The target was a tail assembly chaperone from Sphingomonadales.

Target sequence: MDLDPQKVLLAAFPLDDVIAALDDWWAKEKEDAALPDDPPAQPDIMKPEVEIDSHRAVRALITLQEVVKIEIPESVIKEGGYDDFDEMKAHLVPQVKALFDKERDKQEKQHA

Starting nanobody, numbered sequentially along the chain: EVQLVESGGGLVQAGGSLRLSCVASGIFSTDSFSAWYRQPPGNERDWVATILTDPEYDADSVKGRFTVSRDNAKNTLYLQMNSLEPEDTATYYCWDFYHDIWGQGTLVTVSS

Predicted complex (target, then binder):
């Protein structure tokens, strides 16, 4: 019922979906970092940029793989993680795009 | 349609400097997410640096040596490369998230 499966494989990098998936992932990670045993949180004061360790960042790759439909090796994650979410996006998204373009180019050759 | 044209590459001795430019043809707003990549001979394209609206982020391999900047009035993205090493030899490409397009690249060769 949907468009040609080959069109999906040849589609442009789904930038808007990638950004939305990361933003959603980060919103959930911030909610989880506000642990249930911290009920009287001071939201304005207690909500600075939260560090993103590499283990946490690896979980974002699962979400991204569902969006881009390619395998993303854990090695794309910065060793030691990130100081904030903007750094994570600036580092991770360009590498995911490079992987996506490489896989798309390979599949174009197979379907040419 | 918007196109990106990289320039400023050339032959430079180790320890030298170059400034690359990426000009967007067809001139739209370029206040979005932009990046530089490089492709060493016989290797895959690799991320170099990204600029968001304000802050920039660099790959570890070039941190402290390269600086990315943007001049929105000229629709131009710059990469200032200092302390160049032979391993920096590559074709350098710019990418603009908003347009999801690549330029044709500009070759940088660093001799010892």
């Amino acid at each position: 019922m949907d468009l040609d499966p080959q069109k999906v494989l040849l589609a442009a990098f789904p930038l808007d979906d990638v950004i939305a998936a990361l933003d959603d992932w980060w919103a959930k990670e911030k909610e989880d970092a506000a642990l249930p045993d911290d009920p009287p949180a001071q939201p304005d004061i207690m909500k600075p940029e939260v560090e993103i360790d590499s283990h946490r960042a690896v979980r974002a790759l699962i979400t991204l793989q569902e969006v881009v439909k390619i395998e993303i090796p854990e090695s794309v994650i910065k060793e030691g993680g990130y100081d904030d979410f903007d750094e994570m996006k600036a580092h991770l998204v360009p590498q995911v795009k490079a992987l996506f373009d490489k896989e798309r180019d390979k599949q174009e050759k197979q379907h040419a | 349609e918007v196109q990106l044209v990289e320039s400023g590459g050339g032959l430079v001795q180790a320890g030298g400097s170059l400034r690359l430019s990426c000009v967007a043809s067809g001139i739209f707003s370029t206040d979005s997410f932009s990046a530089w990549y490089r492709q060493p001979p016989g290797n895959e394209r690799d991320w170099v640096a990204t600029i968001l609206t304000d802050p920039e982020y660099d790959a570890d391999s070039v941190k402290g040596r390269f600086t990315v900047s943007r001049d929105n009035a000229k629709n131009t993205l710059y990469l200032q490369m200092n302390s160049l090493e032979p391993e920096d030899t590559a074709t350098y490409y710019c990418w603009d998230f908003y347009h999801d397009i690549w330029g044709q690249g500009t070759l940088v060769t660093v001799s010892s």

All structures and effects on binding below are a prediction model's presumably reasonable estimates, not measurements.

The first step, W95->M in the binder's CDR3, was predicted to be beneficial. W95 had rested on target P94 and K97, whereas M95 touched only K97. Binder W102 left K97, but binder F97 gained target F13 and K97, and binder F33 reached target I19. The slimmer, flexible methionine may have let its neighbours settle. This design became the current lead.

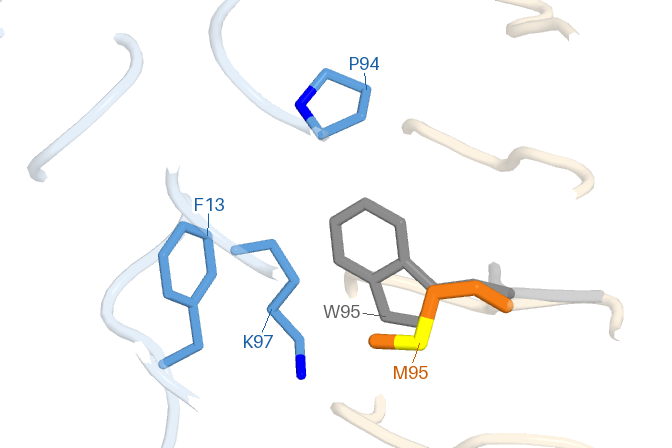
W95->M beside target F13, P94 and K97, with the old side chain in gray, the new one in orange and target residues in blue. The close-ups each come from a single predicted structure, whose polar contacts are dashed; the text follows the consensus of the predictions, so the two can differ.

Y57->P in CDR2 was inferior by the score. The tyrosine had covered target D86, E87 and A90, while proline reached only E87, and binder E56 came close to the like-charged target D86. Lost packing and repulsion probably both contributed, and the change was dropped.

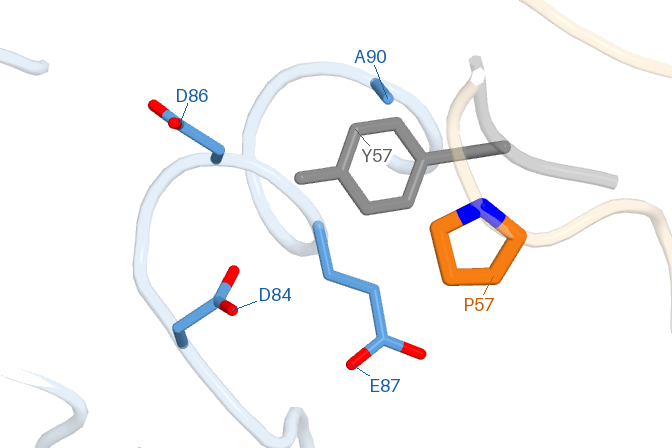
Y57->P with target D84, D86, E87 and A90.

In CDR3, D100->F was predicted to be neutral. The aspartate had hydrogen-bonded to the backbone of target F13 and formed a salt bridge with K97, though near the acidic D101. Phenylalanine instead lay against target L10, A12 and R104, with a backbone hydrogen bond to R104. The trade appeared even, and D100 stayed.

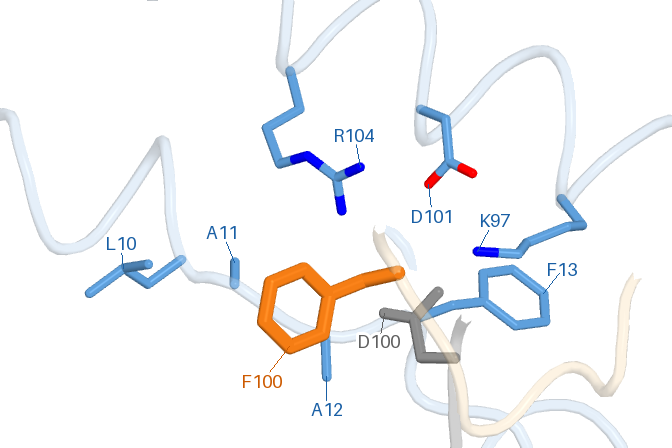
D100->F among target L10, A12, F13, K97, D101 and R104.

F33->M in CDR1, combined with M95->W, F97->H and Y98->E in CDR3, was computed to be unfavorable. Binder F97 had spanned target F13, L15, V93, P94 and K97, but histidine kept only L15. M33 lost target I19, E98 lost a glancing contact with L15, and W95 still met K97. Thinner hydrophobic cover was a plausible cause, though no single change could be blamed. None was kept.

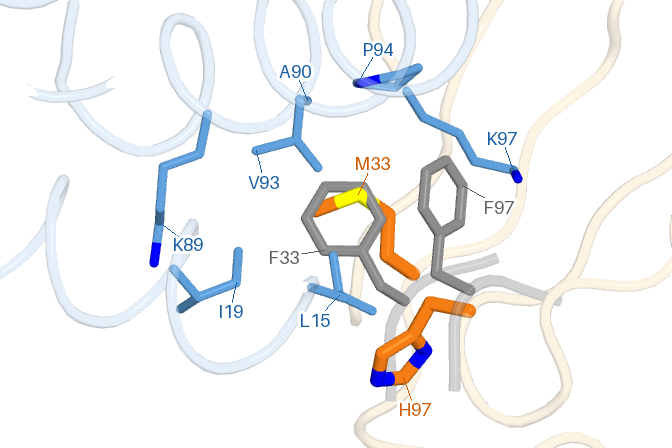
F33->M and F97->H near target L15, I19, V93, P94 and K97.

With Y57->N, the nanobody was predicted to bind more weakly. Asparagine made a hydrogen bond to the backbone of target D86 but gave up the ring's packing on D86, E87 and A90. That bond apparently could not replace the lost surface, so Y57 remained.

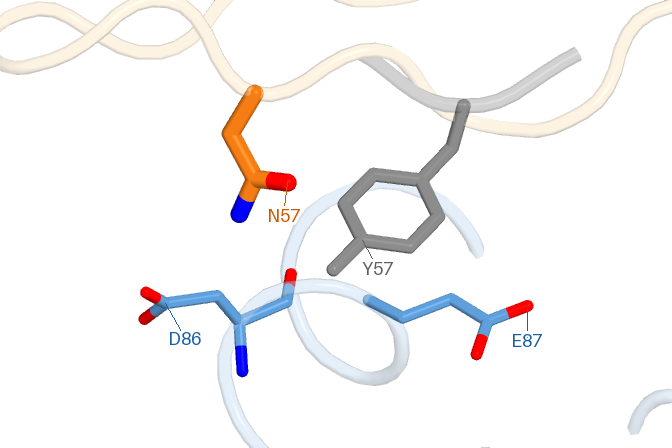
Y57->N by target D86 and E87, with the old binder laid onto the new pose.

D100->N was predicted to be deleterious and was set aside. The salt bridge to target K97 became a hydrogen bond, and the contacts with target F13 gave way to one with A12. Unlike phenylalanine, the amide seemed to offer too little new packing to offset the missing charge.

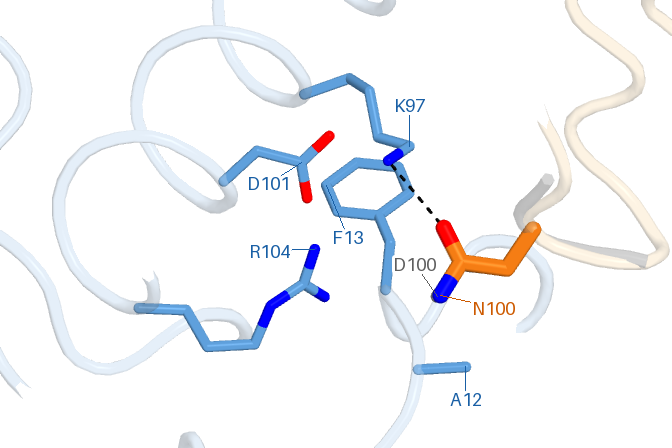
D100->N with target A12, F13, K97, D101 and R104.

The CDR2 change P55->K was superior by the score and entered the current lead. Neither side chain held a steady contact with the target. Binder Y98 gained target L15, while binder F97 and D100 stopped packing against target F13. These shifts did not clearly explain the gain.

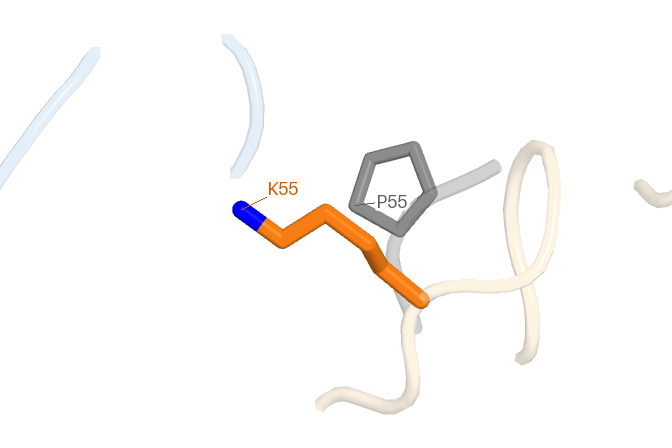
P55->K, with no target residue close enough to be drawn.

L52->Y and Y57->T in CDR2, together with F97->L in CDR3, were computed to be favorable. Where L52 had touched only target A90, Y52 also lay along D86 and K89 and hydrogen-bonded to K89. T57 kept target A90 and exchanged D86 and E87 for H91. L97 held target L15 and K97 but released V93 and P94. In the framework, binder D46 replaced E44 in the salt bridge to target K102. The credit could not be divided, and all three changes were carried forward. In this new lead, binder K55 formed a salt bridge with target D84.

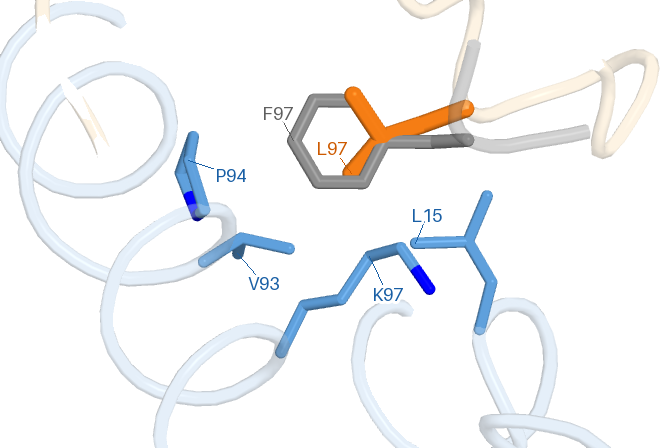
F97->L against target L15, V93, P94 and K97.

Y52->D was far inferior by the score and was discarded. The short aspartate kept none of the tyrosine's contacts with target D86, K89 and A90, and binder K55 no longer packed against target D84. Besides removing the ring, the change put negative charge near an acidic stretch of the target, which likely added to the cost.

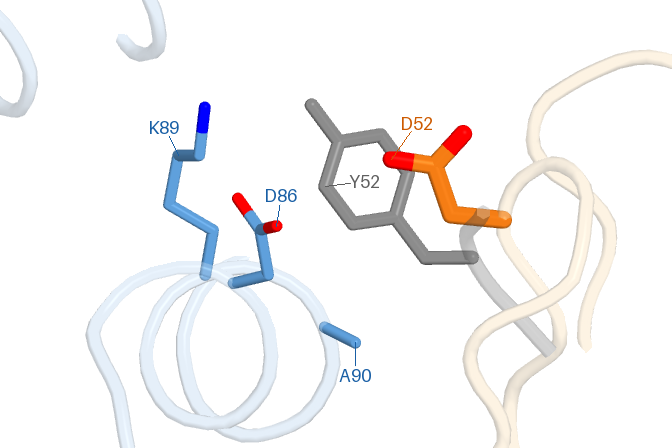
Y52->D with target D86, K89 and A90.

Y98->F in CDR3 was predicted to be neutral, leaving the current lead as it was. The ring stayed on target L15 and added I19. The hydroxyl seemed dispensable on this hydrophobic patch, and the extra contact brought no clear benefit.

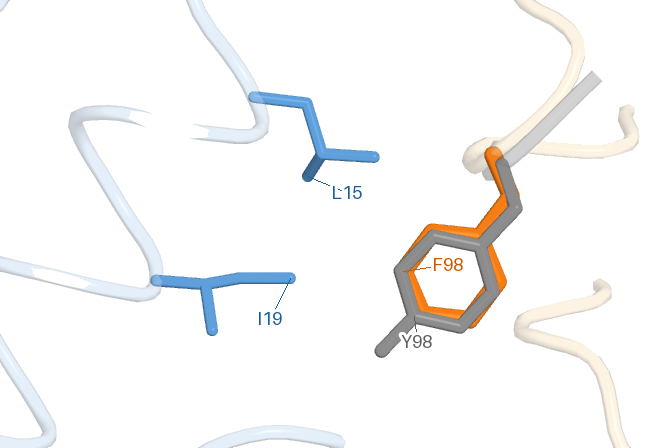
Y98->F beside target L15 and I19.

The Y52->E variant was predicted to bind much more weakly. Glutamate formed a salt bridge with target K89 but lost the ring's packing on D86, K89 and A90, and binder K55 again slipped off target D84. An ion pair was apparently a poor substitute for the tyrosine, which stayed.

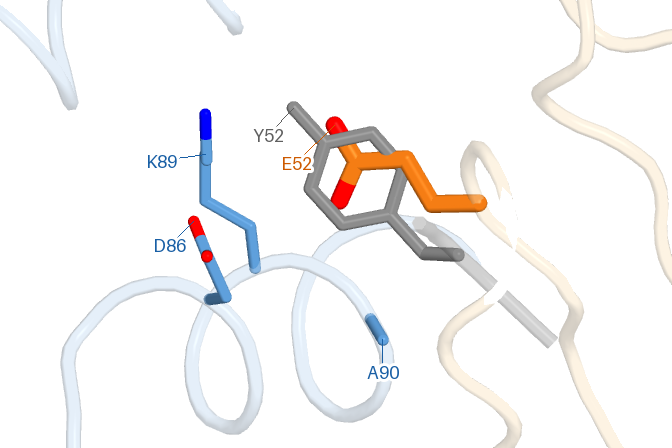
Y52->E with target D86, K89 and A90.

T57->I was about level with the current lead by the score and was not adopted. Isoleucine preserved the contacts with target A90 and H91 and added E87. Both residues are beta-branched, which suggested that shape mattered more here than the hydroxyl.

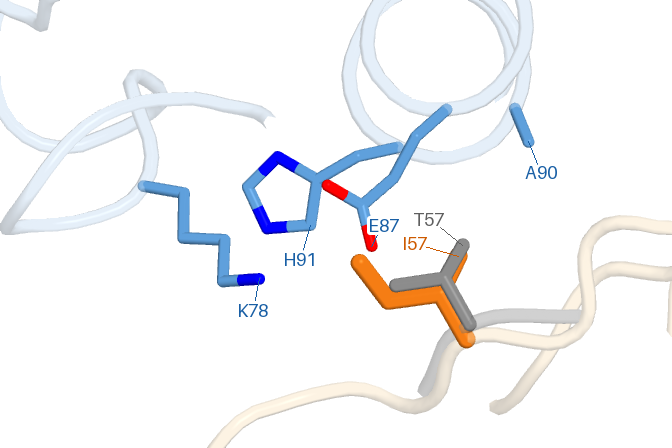
T57->I near target K78, E87, A90 and H91.

The reversion T57->Y was computed to be unfavorable. Tyrosine regained target D86 and E87 but lost H91, and binder E44 and D46 lost their contacts with target K102. Although tyrosine had outperformed proline and asparagine earlier, a compact residue reaching H91 seemed preferable once binder Y52 covered D86. T57 was retained.

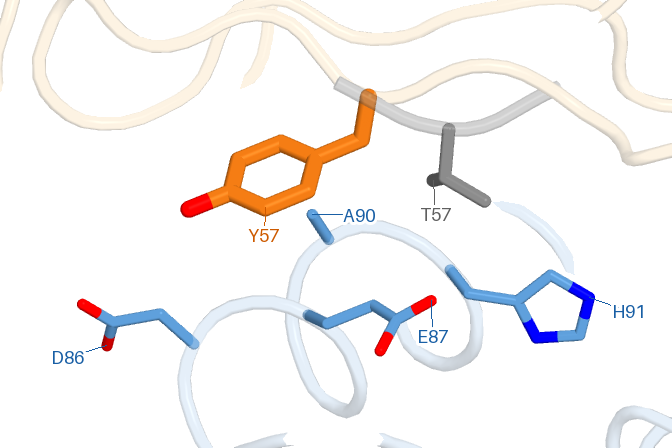
T57->Y with target D86, E87, A90 and H91.

A step spanning all three CDRs, F33->I, Y52->E, K55->R and L97->Q, was predicted to be strongly deleterious and was dropped. The variant could not be placed reliably on the target, so its contacts were unknown. The replaced residues had covered target L15 and much of the surface from D84 to K97. Y52->E had been very costly alone and may have accounted for much of the loss.

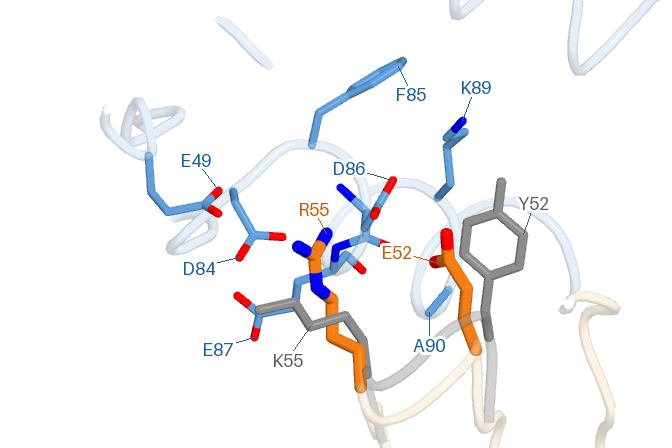
K55->R and Y52->E near target D84, D86, E87 and K89, with the variant laid onto the earlier design's pose.

For T53->I in CDR2, the prediction was neutral. Threonine and isoleucine each only grazed target D86, whose carboxylate presumably offered little to a more hydrophobic side chain. The current lead was unchanged.

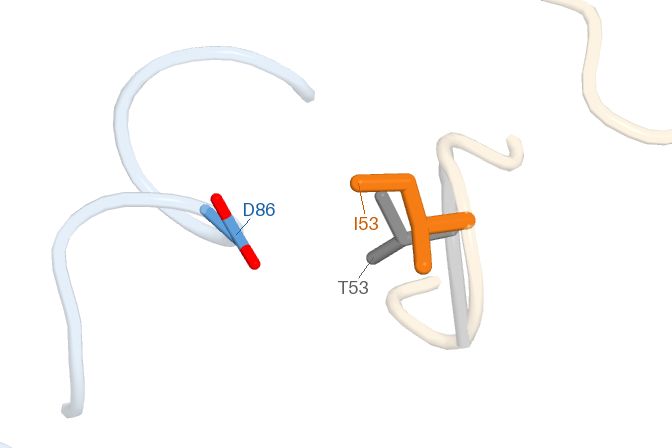
T53->I beside target D86.

Y52->W was inferior by the score and was not kept. The indole held target K89 and A90 and reached I19, but lost D86 and the hydrogen bond to K89. The penalty was smaller than for either acid, suggesting that an aromatic ring did part of the job and that tyrosine's size and hydroxyl fitted best.

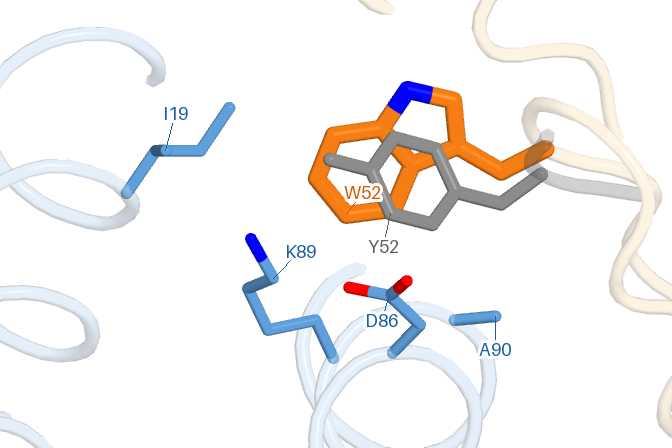
Y52->W with target I19, D86, K89 and A90.

Together, F33->Y, T50->V, Y52->Q and Y98->F were computed to be highly unfavorable, and the current lead stood. No dependable model of the complex emerged. In CDR2, T50 had hydrogen-bonded to the backbone of target A90, which a valine side chain cannot do, and glutamine removed the ring at 52. Y33 added a hydroxyl where F33 had met target A90, V93 and P94. Any of these could have contributed, while Y98->F alone had been neutral.

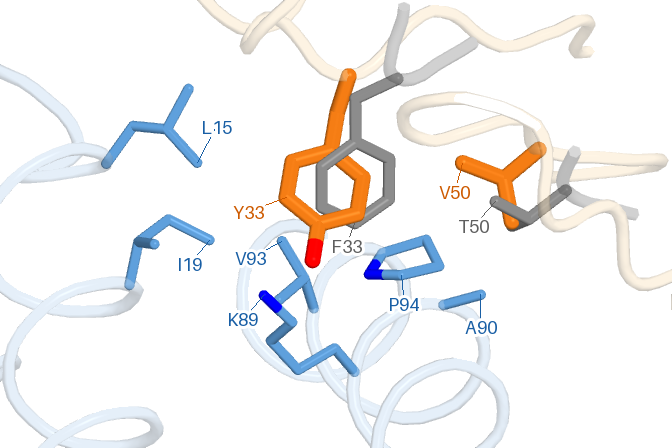
F33->Y and T50->V near target K89, A90, V93 and P94.

With F33->M and S34->L in CDR1, T53->K in CDR2 and H99->R in CDR3, the nanobody was predicted to bind more tightly. K53 turned a marginal contact with target D86 into packing and a salt bridge. M33 kept target V93 and P94 and exchanged A90 for K89, while binder L97 traded target L15 for P94. Positions 34 and 99 had no stable target contact before or after. The new charge pair was a plausible contributor, but its effect was not isolated. All four changes were kept.

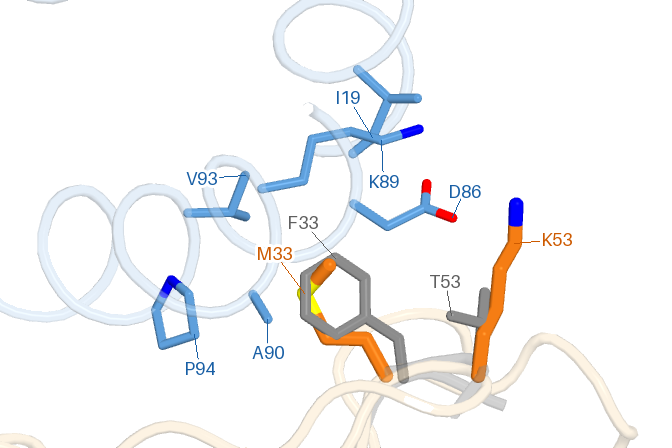
F33->M and T53->K with target D86, K89, A90, V93 and P94.

That design was the best overall, far superior to the start by the score, with a confidently modelled interface.

Final sequence: EVQLVESGGGLVQAGGSLRLSCVASGIFSTDSMLAWYRQPPGNERDWVATIYKDKETDADSVKGRFTVSRDNAKNTLYLQMNSLEPEDTATYYCMDLYRDIWGQGTLVTVSS

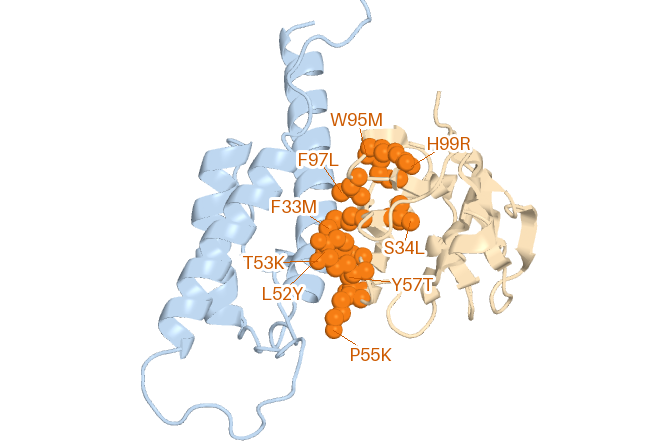
The whole final complex, with the target in pale blue, the binder in pale orange and side chains that differ from the start as orange spheres.

Overall, the predictions favored a binder that covered the target's helical surface from D86 to K102. The clearest preference was for tyrosine at binder position 52, packed against target D86, K89 and A90 and hydrogen-bonded to K89. Alongside it, they favored threonine or isoleucine at 57, over target A90 and H91, and lysines at 55 and probably 53, facing the acidic target D84 and D86.

Further along, the best design used hydrophobic side chains of moderate size, binder M33, M95 and L97, around target V93, P94 and K97, although only M95 was tested alone. Either tyrosine or phenylalanine at 98 suited the patch at target L15 and I19. Binder Y37 and T50 supplied hydrogen bonds to the target backbone, W47 and W102 added packing, and D46 paired with target K102, but none of these was varied on its own.

The predictions argued most strongly against acids at binder position 52, and less strongly against tryptophan there. They also disfavored proline or asparagine at 57, tyrosine at 57 alongside Y52, asparagine at 100, and combinations that put polar residues in place of the packing side chains at 52 or 97.